# Side-chain replacements in an antibody Fv against a DUF3363 protein

The surface covered by this antibody Fv consisted of a helix and neighbouring strands, with exposed hydrophobic side chains set among arginines and glutamates. It belonged to a DUF3363 domain-containing protein from Alphaproteobacteria. All structures and changes in binding described here were computed, not measured.

Target sequence: MSTLGEQLASETGLPHSPAQAGEHVAGVYRRQLTLSSGRFAMIEGLTPDGGLGFQLVPWSREIERKLGQHISGVARAGGGIDWSLGRKRDLGI

Starting design: VH: QVQLVQSGAEVKKPGASVKVSCKGSGYTFTIFSIHWVRQAPGQRLEWIGEIIAQNGNTRYNQKFKGRVTLTVDISASTAYMELSSLRSEDTAVYYCARDTGPFPFLLIWGQGTLVTVSS VL: DVVMTQSPLSLPVTPGEPASISCRSSQSVVNSSGYPTLNWYLQKPGQSPQLLIYGISHRASGVPDRFSGSGSGTDFTLKISRVEAEDVGVYYCMQTLQYPFTFGQGTKVEIK

In silico complex, binder last:
Amino acid sequence: MSTLGEQLASETGLPHSPAQAGEHVAGVYRRQLTLSSGRFAMIEGLTPDGGLGFQLVPWSREIERKLGQHISGVARAGGGIDWSLGRKRDLGI
Amino acid sequence: QVQLVQSGAEVKKPGASVKVSCKGSGYTFTIFSIHWVRQAPGQRLEWIGEIIAQNGNTRYNQKFKGRVTLTVDISASTAYMELSSLRSEDTAVYYCARDTGPFPFLLIWGQGTLVTVSS
Amino acid sequence: DVVMTQSPLSLPVTPGEPASISCRSSQSVVNSSGYPTLNWYLQKPGQSPQLLIYGISHRASGVPDRFSGSGSGTDFTLKISRVEAEDVGVYYCMQTLQYPFTFGQGTKVEIK
């Protein structure tokens, strides 16, 4: 992912800020990208210093219907995000 | 260098359709969206919609009520906008624009395609 | 739709003098996490639009520092500290918080 993140950062002039384990990921889920190394989500967001940046994170089915919405979660060791997507509808189950 | 090149001007009659092409070069086509924006004479810019080049997923301005269809041909690095049931008020310059990937900032613009609808 | 309202619609300026353009949105264009979704474009005569300012206040690459953006909530401003002849054209604000994305009416800046 560093090569794609580097390419996007170079083309946009915006920082790519990969989340380390235990860090928050929050922002608008802008795009899914499919690469030979897997599927990724591109999250728009604010950098710690208040500028605009983005994060490329592993995609998961939990966010399939969240494109264009603000999402948040915590990065896990070894990759992946523990997303906080709110309560799903729970009728009759 | 990164550029978007659009097809040439079109003259159409009311009720016809038009299909405008937008060829991207100098970048990896599939990792960005292509947006379509039009400008009628003397009027503001108007966002028509976007298409995600990798998978063809679209988002449309409902003002066009299903008259617009956005498509991509990944192998040709080309996006298309088709507008049907043309009316005289559809006379405008139609632009394609590439976003930045992470943000819907319209950074790279095509040269525009004049579509004239006249009886 | 979020309505974007610009003022003035026409702005004759003397070269070397400052210029200021206002943009107001019908609702907040900053999300609950503070993400700014307000951008500015310049369309020079006979050209395609070009991005000037993104995220309220960040200049796009190659944009001179005489351009600055500010604002919050529903009220935004683009300033040109010293207008130059090459700055003539129509300036648009744009919101990208909600679909459909929407532009202001444009402000035509011209040398008087």

Numbering is sequential along each chain. Binder residues are labelled heavy or light, and all others belong to the target.

## 1. Heavy Phe32

Aspartate went in place of heavy Phe32, a CDR-H1 residue resting against target Leu8. Predicted binding suffered, so the start remained the working design. The variant had no reliable pose, but a negative charge near target Glu11 may have been unwelcome.

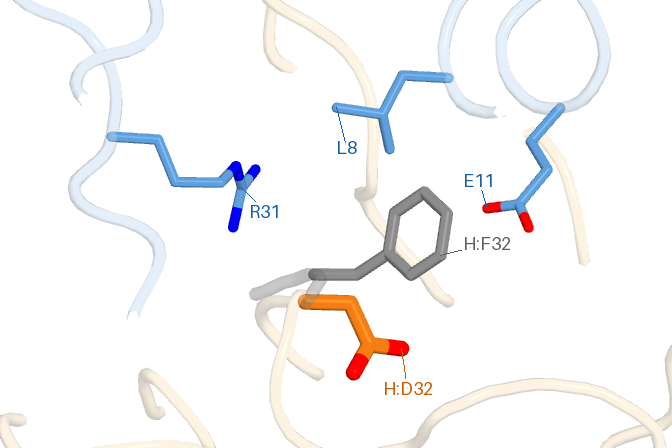
Aspartate (orange) in place of heavy Phe32 (gray), with target Leu8, Glu11 and Arg31 (blue). The close-ups each come from a single predicted structure, whose polar contacts are dashed; a bond that most other predictions lack is treated as absent in the text.

## 2. Heavy Gly101

Glutamate was tried in place of heavy Gly101 in CDR-H3, whose backbone hydrogen-bonded to target Arg31. The working design was predicted to be the better binder and was kept. No dependable pose emerged, and the loop possibly lacked room for a side chain here.

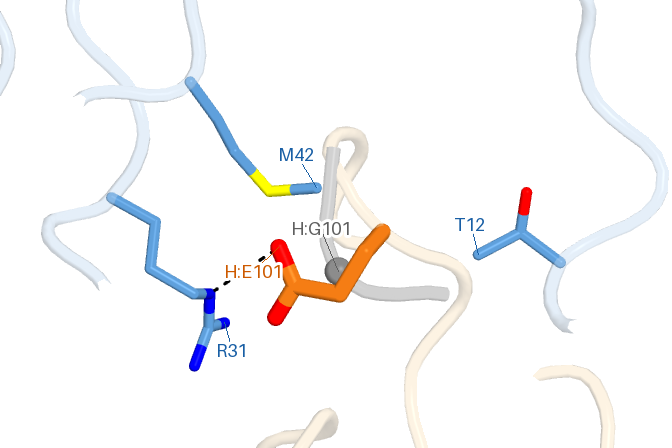
Glutamate in place of heavy Gly101, with target Thr12, Arg31 and Met42.

## 3. Heavy Ile31, heavy Ile52 and light Ser33

This round put phenylalanine in place of heavy Ile31, aspartate in place of heavy Ile52 and tyrosine in place of light Ser33. Heavy Ile31 had touched target Leu4 and Leu33, heavy Ile52 had no lasting partner, and light Ser33 lay against target His70. Together they gave a predicted improvement in binding and were carried forward.

Heavy Phe31 lay along the target helix at Leu4, Gln7, Leu8 and Glu11, with its backbone hydrogen-bonded to Arg31. Heavy Asp52 formed a salt bridge to Arg31 as heavy Asp99 lost its own. Light Tyr33 stayed on His70, while light Tyr35 gained Val28 but lost Leu52 and a hydrogen bond to Glu44. Broader packing and the new charge pair plausibly helped, though no replacement was tested alone.

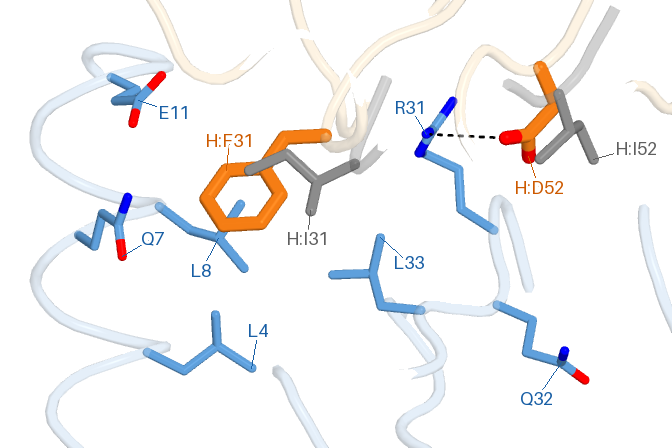
Phenylalanine in place of heavy Ile31 and aspartate in place of heavy Ile52, with target Leu4, Leu8, Arg31 and Leu33.

## 4. Heavy Pro102

Asparagine went in place of heavy Pro102, which nestled against target Thr12, Leu14, Met42 and Phe54. Computed binding strength seemed far lower than for the working design, which stood. The variant could not be placed confidently. A polar amide probably suited this greasy patch poorly, and the loop also lost proline's rigidity.

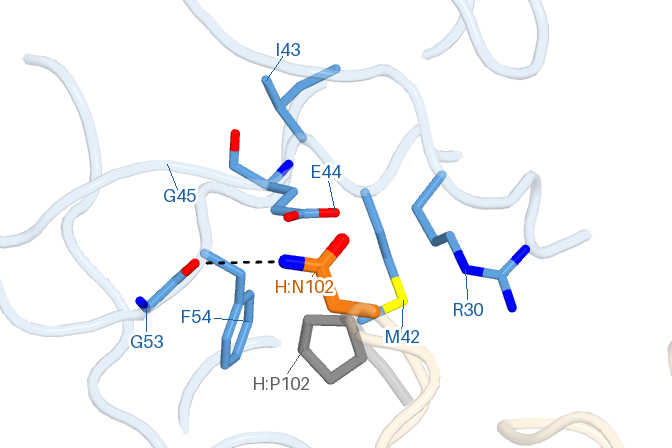
Asparagine in place of heavy Pro102, with target Met42, Glu44 and Phe54.

## 5. Light Tyr35

Asparagine was put in place of light Tyr35, which covered target Gly27, Val28 and Glu44 through Leu46, hydrogen-bonding to the backbones of Val28 and Glu44. Predicted binding was essentially unaffected, and the tyrosine stayed. Asparagine only grazed Val28, Glu44 and Leu46, so the contacts did not explain the tie.

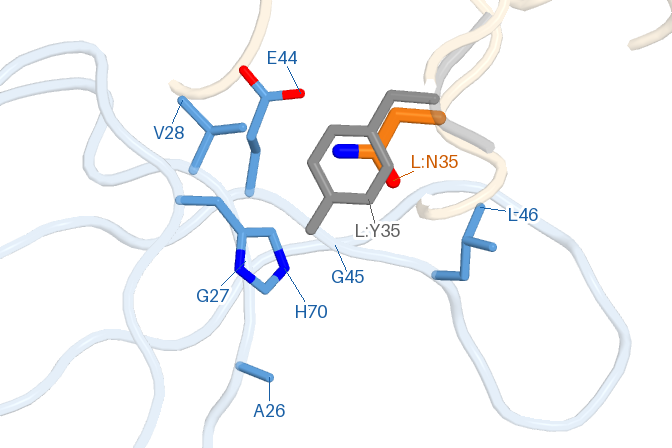
Asparagine in place of light Tyr35, with target Val28, Glu44 and Leu46.

## 6. Light Gln98

Serine went in place of light Gln98, a CDR-L3 residue with no persistent target contact. The variant roughly matched the working design in predicted binding and was not adopted. Serine found no partner either, which likely explained the result, although target Arg31 traded bonds with heavy Phe31 and Phe32 for bonds with heavy Asp99 and Gly101.

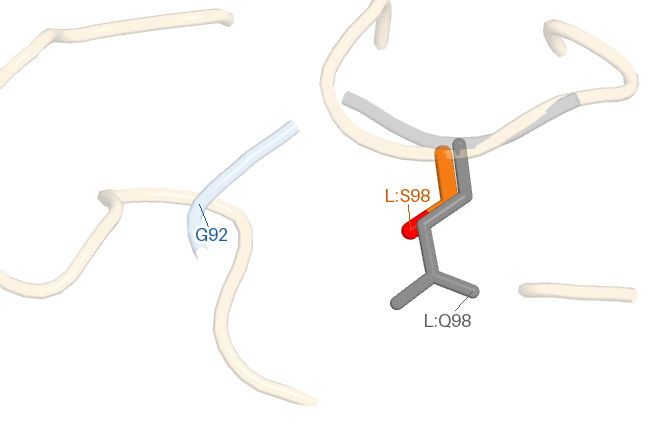
Serine in place of light Gln98, with target Gly92.

## 7. Heavy Phe32, heavy Arg98 and light Gly55

Tyrosine in place of heavy Phe32 came with serine in place of heavy Arg98 and leucine in place of light Gly55. The phenylalanine had contacted target Glu11, Thr12 and Arg31, while the arginine brushed Glu11 and the glycine brushed Leu52. The result was a steep decline in predicted binding, and all three were dropped. Without a trustworthy pose, the cause remained unclear.

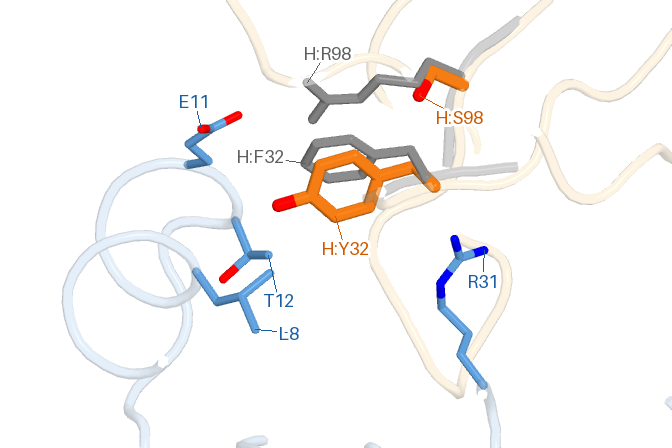
Tyrosine in place of heavy Phe32 and serine in place of heavy Arg98, laid onto the earlier pose, with target Leu8, Glu11, Thr12 and Arg31.

## 8. Light Thr96

Serine was tried in place of light Thr96, which had no stable hold on the target. Modelled binding strength seemed level with the working design, so threonine remained. Serine made no lasting contact either, and the lost methyl group presumably mattered little.

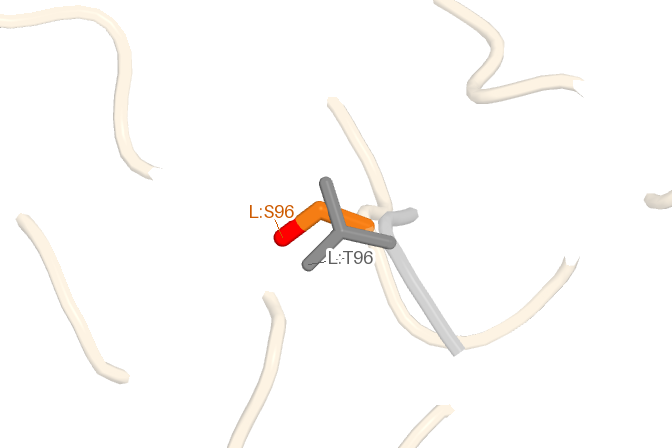
Serine in place of light Thr96, with no target residue near enough to draw.

## 9. Heavy Gln54

Tyrosine went in place of heavy Gln54 in CDR-H2, which lay against target Leu33 and Thr34 and hydrogen-bonded to the Thr34 backbone. Predicted binding suffered badly, and glutamine was retained. No convincing pose was found. A bulky ring probably could not reproduce the amide's fit along the strand.

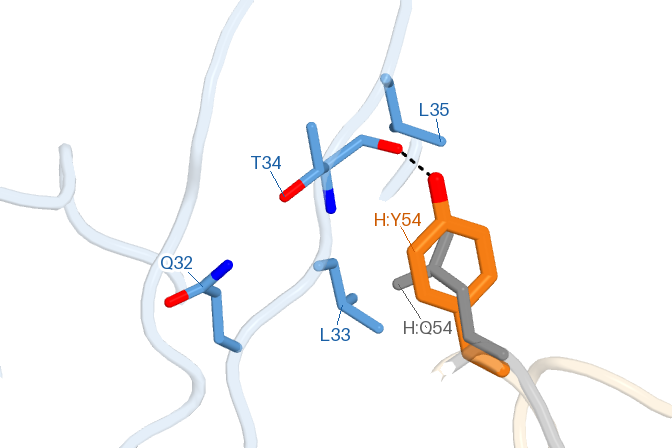
Tyrosine in place of heavy Gln54, with target Gln32 through Leu35.

## 10. Heavy Ser33, heavy Pro102 and light Leu97

This round combined asparagine in place of heavy Ser33, tyrosine in place of heavy Pro102 and phenylalanine in place of light Leu97. The serine had hydrogen-bonded to target Arg31, the proline occupied the Met42 and Phe54 patch, and the leucine had no regular partner. The working design was predicted to be much the better binder and stayed. The variant's pose was uncertain. Losing the proline was a reasonable suspect after round 4, but its effect was not isolated here.

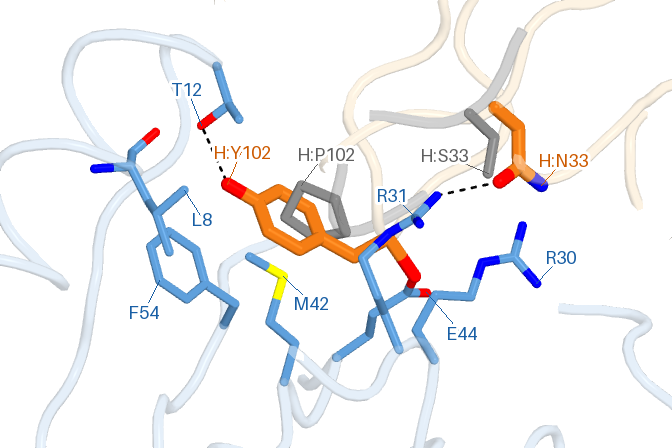
Tyrosine in place of heavy Pro102 and asparagine in place of heavy Ser33, with target Arg31, Met42 and Phe54.

## 11. Light Thr37

Tyrosine went in place of light Thr37, a CDR-L1 residue without a consistent target contact. This brought an improvement in predicted binding and joined the working design. The tyrosine hydrogen-bonded to target Glu44, apparently spanning a gap too wide for threonine.

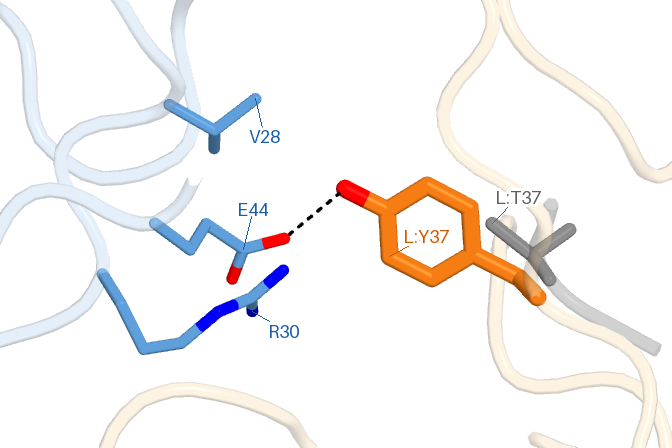
Tyrosine in place of light Thr37, with target Val28, Arg30 and Glu44.

## 12. Heavy Phe32

Glutamine was put in place of heavy Phe32, which by then rested on target Glu11 and Thr12. Computed binding strength looked about level with the working design, which kept phenylalanine. Glutamine only skimmed Leu8, Glu11 and Arg31, and light Tyr35 lost Val28, but heavy Thr100 and Pro102 gained packing that may have compensated. This suggested that the setback in round 1 owed more to aspartate than to the missing ring.

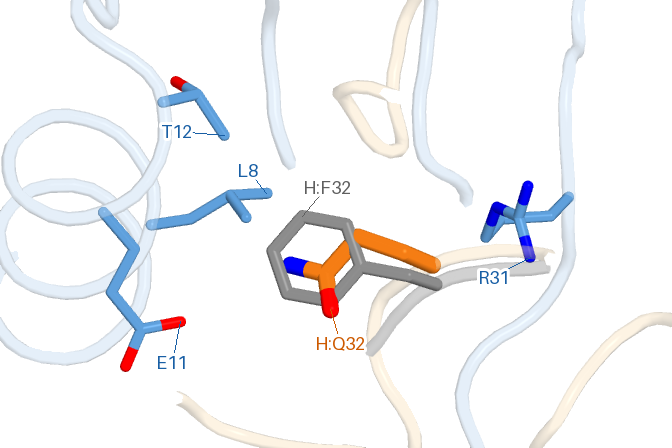
Glutamine in place of heavy Phe32, with target Leu8, Glu11, Thr12 and Arg31.

## 13. Heavy Thr30, heavy Phe31 and light Tyr33

Glutamate went in place of heavy Thr30, and asparagine in place of both heavy Phe31 and light Tyr33. The threonine had grazed target Arg31 and Leu33. The phenylalanine covered Leu4, Gln7, Leu8 and Leu33, and the tyrosine lay on His70. Predicted binding suffered heavily, and the set was discarded. There was no reliable pose, though removing aromatic packing was one plausible cause.

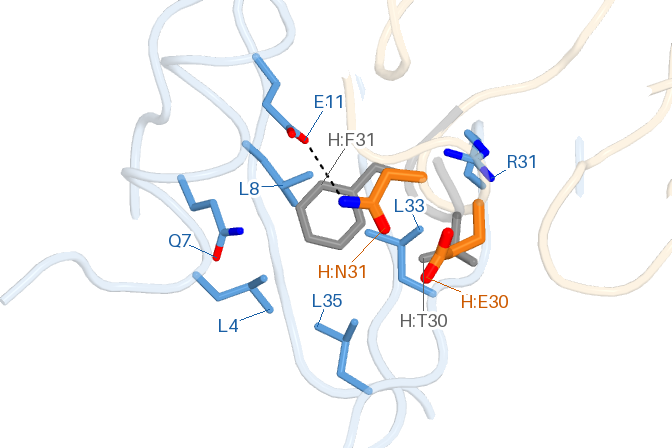
Asparagine in place of heavy Phe31 and glutamate in place of heavy Thr30, with target Leu4, Leu8, Arg31 and Leu33.

## 14. Heavy Ser33

Glycine was tried in place of heavy Ser33, a hydrogen-bond partner of target Arg31. The variant was expected to roughly match the working design as a binder, and serine stayed. Glycine hardly reached Arg31, heavy Phe31 lost its backbone bond to that residue, and light His58 gained contact with Leu52. Perhaps heavy Asp52 held the arginine well enough already.

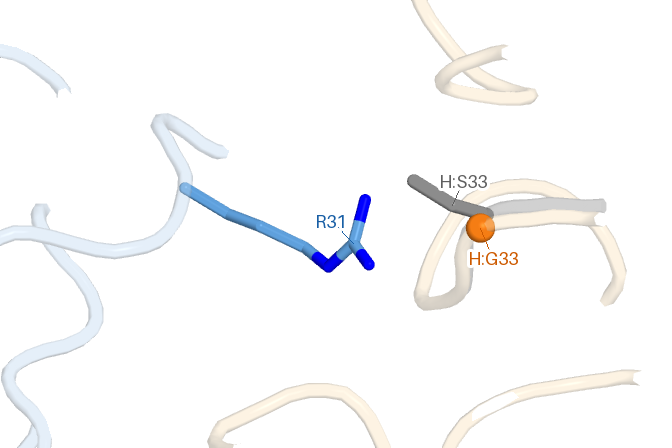
Glycine in place of heavy Ser33, with target Arg31.

## 15. Heavy Phe31, heavy Pro102 and light Tyr35

Glycine in place of heavy Phe31 accompanied arginine in place of heavy Pro102 and asparagine in place of light Tyr35. The old residues had covered the target patches around Leu4, Met42 and Val28, respectively. What followed was a large decline in predicted binding, so none was kept. No pose could be trusted. Since the light replacement alone had been tolerated earlier, the loss of heavy-chain hydrophobic contacts seemed the likelier cause.

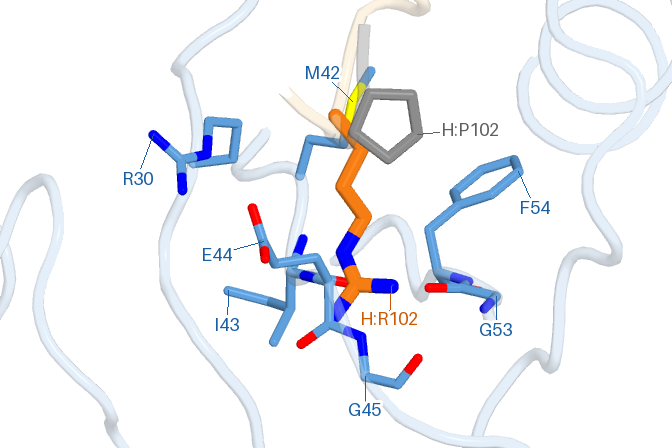
Arginine in place of heavy Pro102, laid onto the earlier pose, with target Arg30, Met42, Glu44 and Phe54.

## 16. Light Gly55

Tyrosine went in place of light Gly55 in CDR-L2, which just brushed target Leu52. Predicted binding strength seemed lower than for the working design, so glycine remained. Yet the tyrosine hydrogen-bonded to Glu44 and lay against Leu46 and Leu52, while light Tyr37 gained packing against Glu44. These added contacts did not explain the loss.

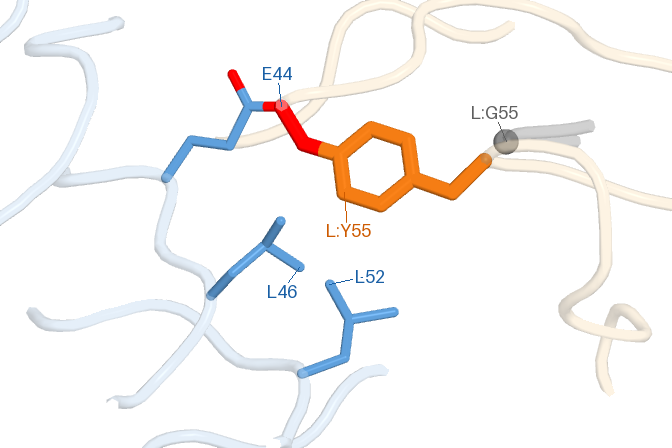
Tyrosine in place of light Gly55, with target Glu44, Leu46 and Leu52.

## 17. Heavy Pro104

Histidine was put in place of heavy Pro104, which leaned on target Arg30. Predicted binding improved greatly, and the replacement was kept. Histidine preserved that packing and added a hydrogen bond to Arg30, something proline's side chain cannot do.

Elsewhere, heavy Phe31 exchanged target Gln7 for Leu35, and heavy Gln54 gained hydrogen bonds to Gln32. Heavy Thr28 lost a hydrogen bond to Glu11, and heavy Phe103 left Leu14. The gain may therefore have reflected both the new bond and a wider resettling of the interface.

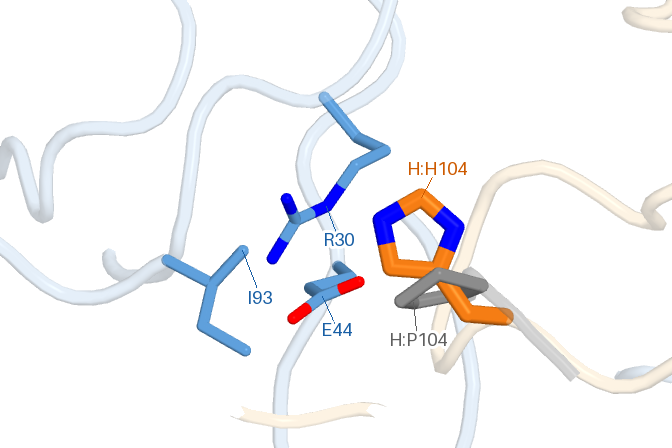
Histidine in place of heavy Pro104, with target Arg30, Glu44 and Ile93.

## What the predictions favored

The best design came from round 17 and was predicted to bind far better than the start. It carried heavy Phe31, Asp52 and His104, with light Tyr33 and Tyr37.

Final design: VH: QVQLVQSGAEVKKPGASVKVSCKGSGYTFTFFSIHWVRQAPGQRLEWIGEIDAQNGNTRYNQKFKGRVTLTVDISASTAYMELSSLRSEDTAVYYCARDTGPFHFLLIWGQGTLVTVSS VL: DVVMTQSPLSLPVTPGEPASISCRSSQSVVNSYGYPYLNWYLQKPGQSPQLLIYGISHRASGVPDRFSGSGSGTDFTLKISRVEAEDVGVYYCMQTLQYPFTFGQGTKVEIK

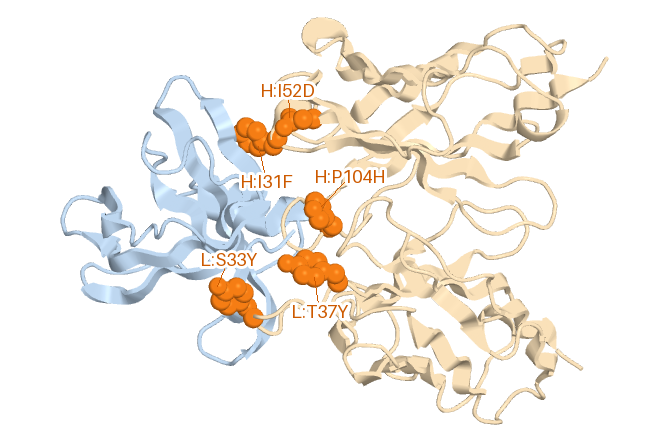
The final complex, with the target pale blue, the binder pale orange and side chains differing from the start as orange spheres.

The predictions favored a compact, nonpolar heavy Pro102 on target Met42 and Phe54, supported by well-placed hydrogen bonds: heavy His104 to Arg30, heavy Gln54 to the strand at Gln32 and Thr34, and light Tyr37 to Glu44. They also favored, as a group, an aromatic at heavy 31 on the target's leucines, an acid at heavy 52 facing Arg31, and tyrosine at light 33 on His70.

Heavy 32 and 33 and light 35, 96 and 98 each tolerated a smaller, neutral residue without predicted gain. The predictions argued against acids at heavy 32 or 101, tyrosine at heavy 54 or light 55, and giving up heavy Pro102.